# Shaping a minibinder against a bacterial integrase SAM-like domain protein

The target is a bacterial protein annotated as containing an integrase SAM-like N-terminal domain.

Target sequence: MNNLTDREINEAKKRTKYIYPDNISHEHNDCIKIAYEWLDAQKKNKSQTTKRFMLKHYIQEWSGKYISTSDVEVAATLHPEINGQYPFYNISSRLTEPSVSRLENIGEPEHSNTNRNKHKSEIYKLHE

Starting minibinder, 64 residues: MSKITIEQLRRLEQLDDQLYGYDGKTADELYEAYQQGRLQAKSKEAYETVKEYAELLEEIEAEQ

Predicted structure:
Amino acid sequence: MNNLTDREINEAKKRTKYIYPDNISHEHNDCIKIAYEWLDAQKKNKSQTTKRFMLKHYIQEWSGKYISTSDVEVAATLHPEINGQYPFYNISSRLTEPSVSRLENIGEPEHSNTNRNKHKSEIYKLHE
Amino acid sequence: MSKITIEQLRRLEQLDDQLYGYDGKTADELYEAYQQGRLQAKSKEAYETVKEYAELLEEIEAEQ
Repeated sequence: MNNLTDREINEAKKRTKYIYPDNISHEHNDCIKIAYEWLDAQKKNKSQTTKRFMLKHYIQEWSGKYISTSDVEVAATLHPEINGQYPFYNISSRLTEPSVSRLENIGEPEHSNTNRNKHKSEIYKLHE
Repeated sequence: MSKITIEQLRRLEQLDDQLYGYDGKTADELYEAYQQGRLQAKSKEAYETVKEYAELLEEIEAEQ
């Protein structure tokens, strides 16, 4: 079962170790669901290695929605195979472009922003 | 995994946000160009920002 509920998300917010605990930013739980789907598409490394990925920008460009660092942090906390702390997670540097079908069951956030840059499939080495 | 300090994480995120969109590129694209000797920054300030980002990443990796 990979459909996140609001209950699961709200519980995860309580245990998330935010990099800015005094400035947490969540517009809607659907933003967290979007971040989760992007993260779920990535190959996970077994051992913890430092791989630099400022992931919110890639997720915003892929989804066309505003995604905060806080949203990514909660999504990573929810994912059973992800370890680490933003922006250093155990995901492969050979990024996998998620299928847009992953977004079909996620509602639209009430407030969303258009990314400044167009989505570029060329940054992904693999495609679903 | 060795622990990365919160100060390092915050500075890294600040530099990434500062670099995002420069010359239509992400911070990762600028970093890769810098490492390959291909970075064409139009100002000393932009060059030094990419350099600081790269040095911070190297420092973090060295603490592994």

The target site is mostly loops, with a helical stretch carrying K56, H57, Q60 and E61. The loops mix aromatic and nonpolar residues, including I19, Y20, F53, M54, Y86, P87 and F88, with charged ones such as D22 and R52.

All structures and outcomes here are computed predictions, not laboratory measurements. Each design mutates the best design so far, beginning with a binder that has no reliable predicted position on the target.

## Design 1: S2E/A27V

S2E/A27V ranks about the same as the start. With a negative charge in the binder's opening loop and a larger nonpolar side chain in helix 2, there is still no dependable pose.

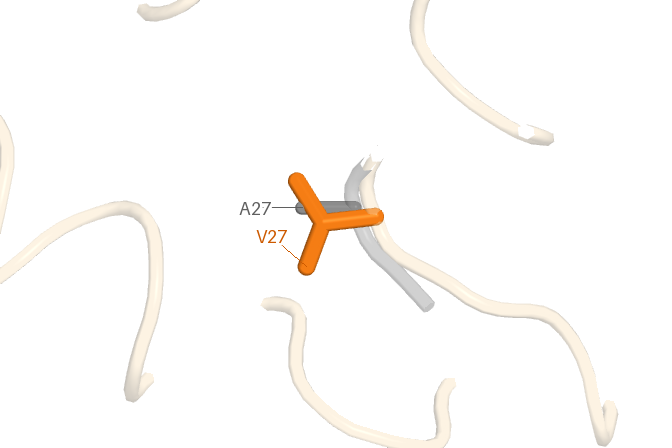
A27V, with the old side chain gray and the new one orange; target residues, blue in close-ups, are too distant to appear here. Here and below, any dashes link polar atoms that lie close in one sampled model; the text follows the consensus of the predictions, so the two can differ.

## Design 2: D16N/Q64N

D16N/Q64N leaves computed binding essentially unchanged. Removing a charge from helix 1 and shortening the binder's terminal side chain does not settle its position.

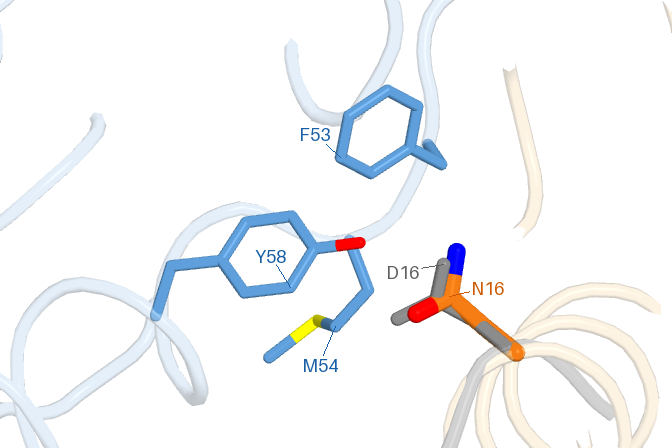
D16N beside target F53, M54 and Y58.

## Design 3: E32D/L57M

With E32D/L57M, the ranking holds level. These conservative swaps, a shorter acid in helix 2 and a more flexible nonpolar residue in helix 3, leave the pose uncertain.

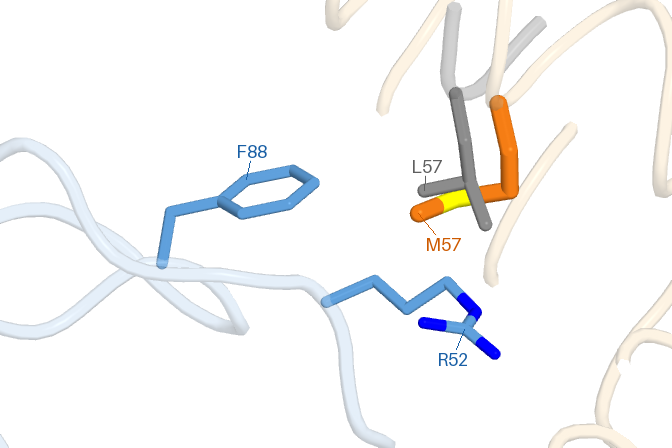
L57M with target R52 and F88.

## Design 4: I6V

I6V makes no real difference to predicted affinity. Trimming one carbon from this helix 1 side chain yields no clear interface, so the start remains the best design so far.

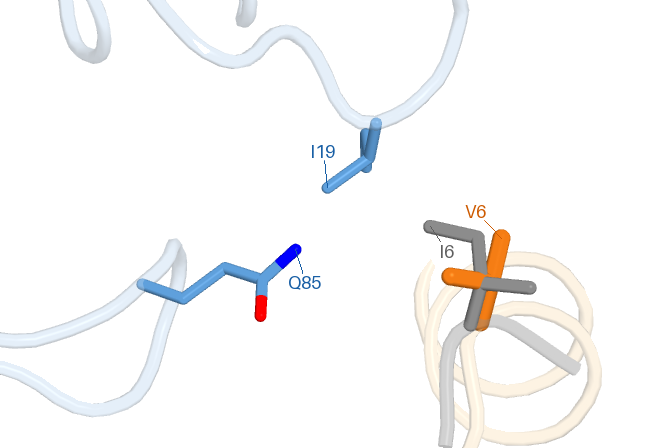
I6V near target I19 and Q85.

## Design 5: D16G/Q64N

D16G/Q64N ranks better, and the binder now takes a well-defined pose. Its G16, in helix 1, just grazes target H57, while N64 makes no lasting contact.

Design 2 differs only in having asparagine at position 16, which points to glycine as the useful change. Having no side chain may let the helix approach the target more closely. Both mutations are carried forward.

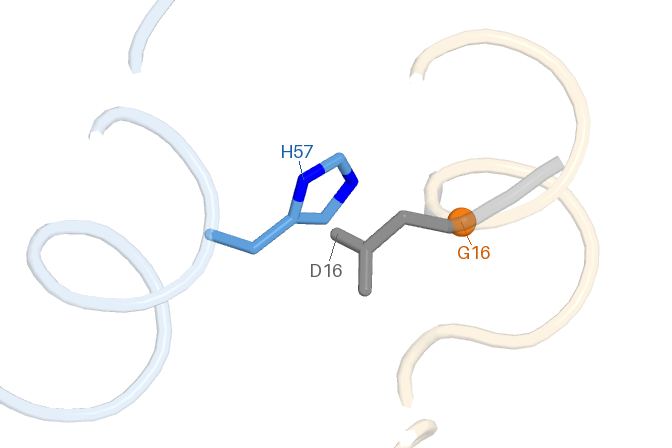
D16G next to target H57.

## Design 6: Y20H

Computed binding goes down with Y20H. The binder's Y20 sits in a loop and rests against target Q60, but with histidine the pose becomes uncertain. The smaller, more polar ring may be a poor substitute in that contact. Tyrosine is retained.

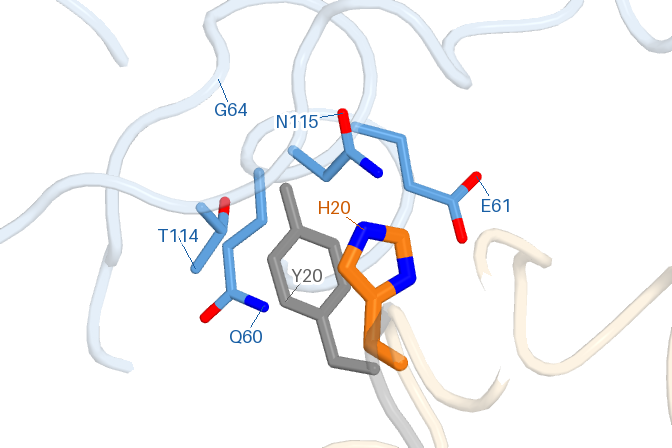
Binder Y20H with target Q60, E61 and G64.

## Design 7: R10H

R10H ranks about level with the best design so far and is not kept. Like arginine, histidine at this helix 1 position lies against target Y20 and makes a backbone hydrogen bond with it. The salt bridge to target D22 disappears, suggesting that this charge pair contributes little.

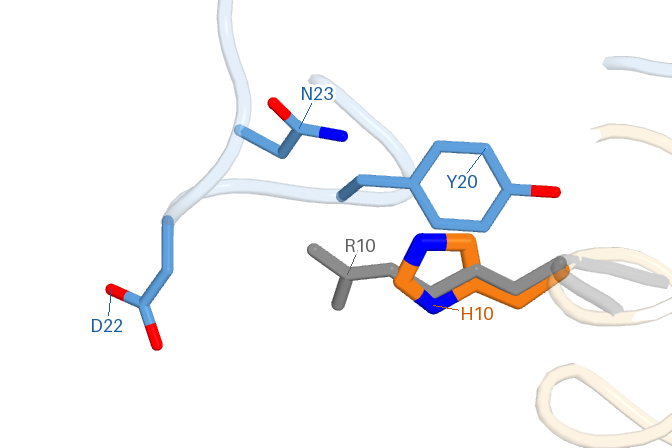
R10H alongside target Y20, D22 and N23.

## Design 8: I4E/L9E

Predicted affinity decreases sharply with I4E/L9E. Beforehand, I4 in the binder's opening loop nestles against target F53 and F88, and L9 in helix 1 meets target Y86 and P87. Afterward, no reliable pose remains.

Burying negative charges against these rings is probably costly, since glutamate would shed water without gaining a suitable partner. Either mutation could be responsible, and both are dropped.

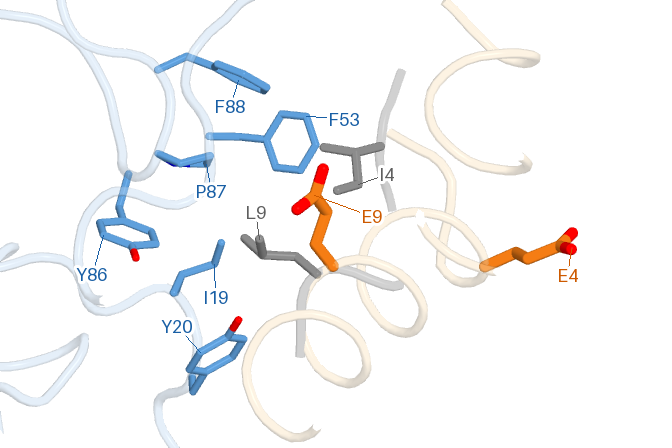
I4E and L9E among target F53, Y86, P87 and F88.

## Design 9: E7A/A27V

E7A/A27V is expected to be a stronger binder. Position 7, in helix 1, has no consistent target contact before or after. In helix 2, A27 only brushes target E61, whereas V27 leans on target H57. Elsewhere, binder E13 loses contact with target H57, and binder E29 with target K120.

Valine's extra nonpolar surface may help now that the binder has a defined pose, which it lacks in design 1. However, its effect cannot be separated from that of E7A. Both are carried forward.

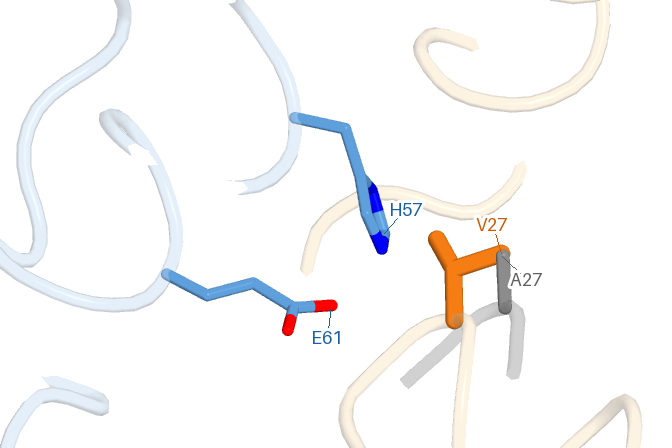
A27V with target H57 and E61.

## Design 10: L12Y/L57V

L12Y/L57V ranks far lower and is discarded. The binder's L12, in helix 1, sits against target M54, and its L57, in helix 3, against target F53. The mutant has no dependable placement. Tyrosine may be too bulky, or valine too short and less suited to a helix, but the pair does not reveal which matters.

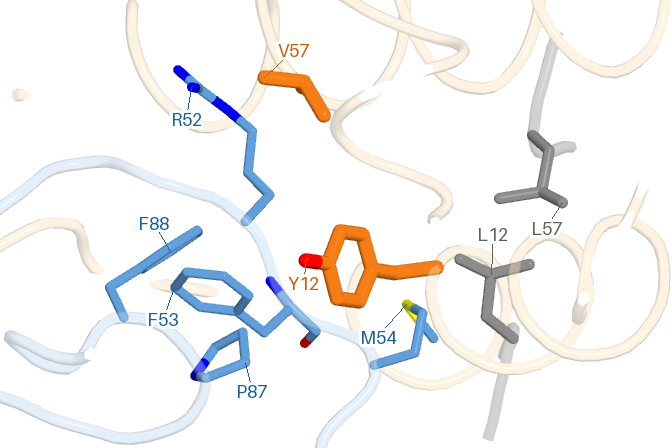
L12Y and L57V near target R52, F53 and M54.

## Design 11: E13D/Y20N

With E13D/Y20N, computed binding goes down steeply. In the best design so far, E13 in helix 1 hydrogen bonds to target Y20, T69 and Y86 and lies against K56 and Y86. The binder's own Y20 touches target Q60 and hydrogen bonds to the backbone of G64.

The mutant loses its defined pose. Aspartate may be too short to reach the same partners, while asparagine gives up the ring's packing surface. Either could explain the drop, and neither is kept.

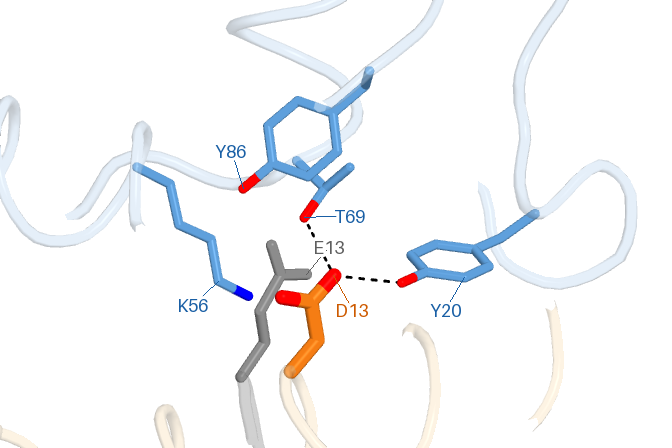
E13D amid target Y20, K56, T69 and Y86.

## Design 12: E13V

E13V ranks worse. The binder shifts to a different pose, with V13 against target Y86 and P87. Valine's side chain cannot accept hydrogen bonds, so the loss of glutamate's polar network is the likely cause. E13 stays.

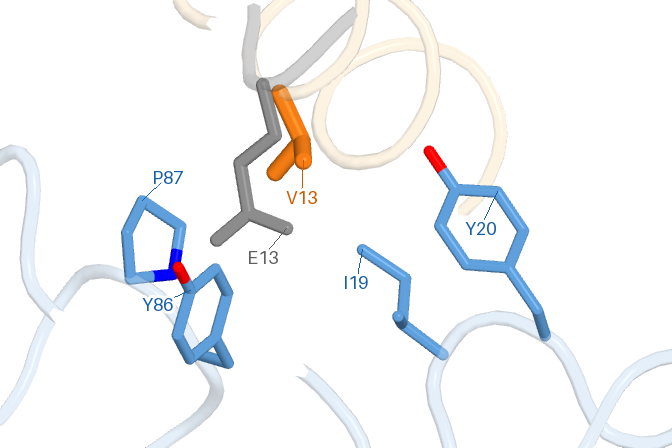
E13V with target I19, Y20, Y86 and P87.

## Design 13: Y20V

Predicted affinity increases greatly with Y20V. This binder loop residue gives up its contacts with target Q60 and G64 and settles against H57. Nearby, binder D17 leaves target Y66 and forms hydrogen bonds with H57, including one involving the backbone. Binder D28 also gains a salt bridge with target R52.

A compact nonpolar residue seems to let the surrounding interface fit better. Smaller size alone is an unlikely explanation, since histidine ranks worse here, as does the design containing asparagine. V20 is carried forward.

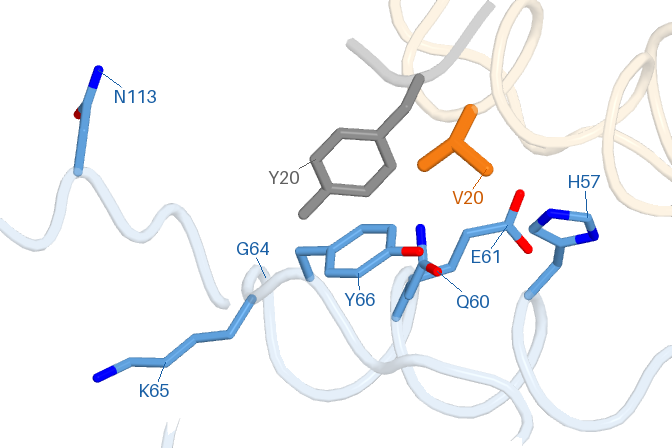
Binder Y20V beside target H57, Q60, G64 and Y66.

## Design 14: E13V/V27H

E13V/V27H is expected to be a much weaker binder and is set aside. Before the change, binder E13 holds its hydrogen bond network and V27 makes a backbone hydrogen bond with target E61. After it, the pose is unresolved. E13V already ranks worse alone in design 12, so any added cost from the bulkier H27 is uncertain.

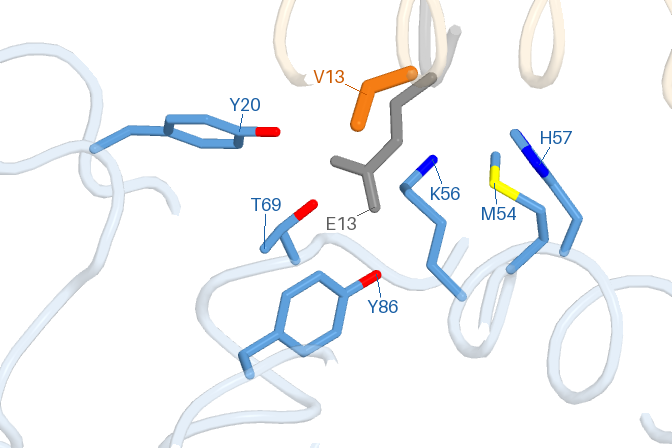
E13V surrounded by target Y20, K56, H57, T69 and Y86.

## Design 15: I6F/E13F

I6F/E13F ranks far worse. In helix 1, it replaces I6, which rests on target I19 and Y20, along with the hydrogen-bonding E13, and the binder can no longer be placed reliably. Phenylalanine cannot reproduce glutamate's polar contacts and might crowd either position, though the two effects are not separated. Both mutations are dropped.

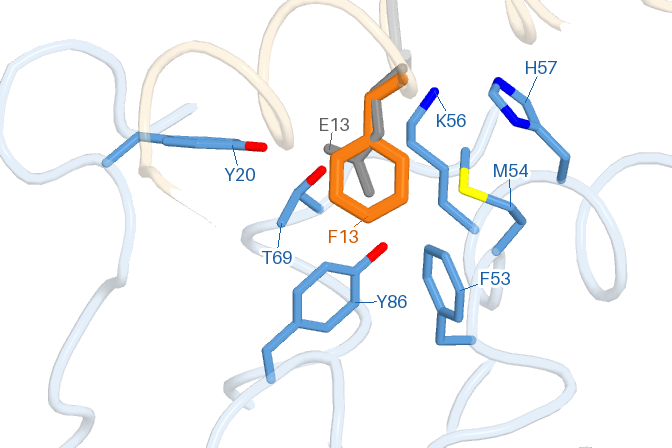
E13F with target Y20, M54, K56, T69 and Y86.

## Design 16: Y31K

Computed binding goes up with Y31K, and the mutation is kept. Neither tyrosine nor lysine at this helix 2 position holds a contact with the target. Binder Y53, in helix 3, newly meets target M54, so the effect may be indirect, but the contacts do not show how.

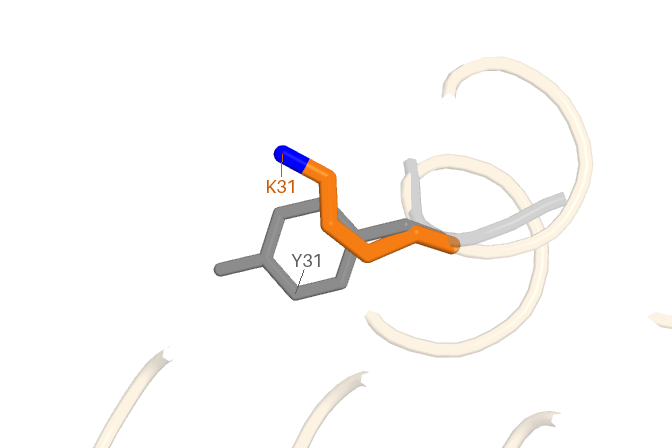
Y31K, with no target residue near enough to draw.

## The resulting binder

Design 16 is the best overall, carrying E7A/D16G/Y20V/A27V/Y31K/Q64N. It ranks far higher than the start, and its interface is predicted with confidence.

Final sequence: MSKITIAQLRRLEQLGDQLVGYDGKTVDELKEAYQQGRLQAKSKEAYETVKEYAELLEEIEAEN

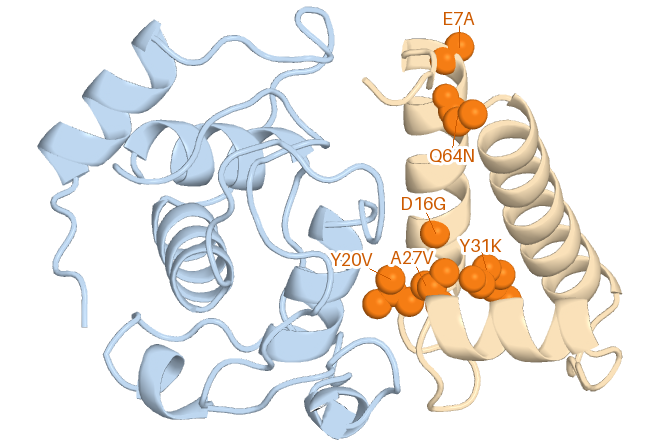
The whole final complex, with the target pale blue, the binder pale orange and side chains that differ from the start as orange spheres.

## What this target wants from a binder

The predictions favor a polar center on binder helix 1. Glutamate at position 13 reaches target Y20, T69 and Y86, and every design replacing it ranks lower, although only valine is tried alone. Binder D17, never mutated, engages target K56 and H57. Position 10 accepts arginine or histidine.

Around this center, the modelled interface uses nonpolar side chains. Binder I4 meets target F53 and F88, I6 meets I19 and Y20, and L9 meets Y86 and P87. Binder L12, Y53 and L57 together cover target F53 and M54. Paired mutations that put charge at positions 4 and 9, or reshape 12 and 57, rank far lower.

Near target H57, the predictions favor compact binder residues: glycine at 16, valine at 20 and, less certainly, valine at 27. They also prefer lysine to tyrosine at 31, for no clear structural reason. They argue against polar replacements at 20, acids against the target's aromatic patches, and giving up the glutamate at 13.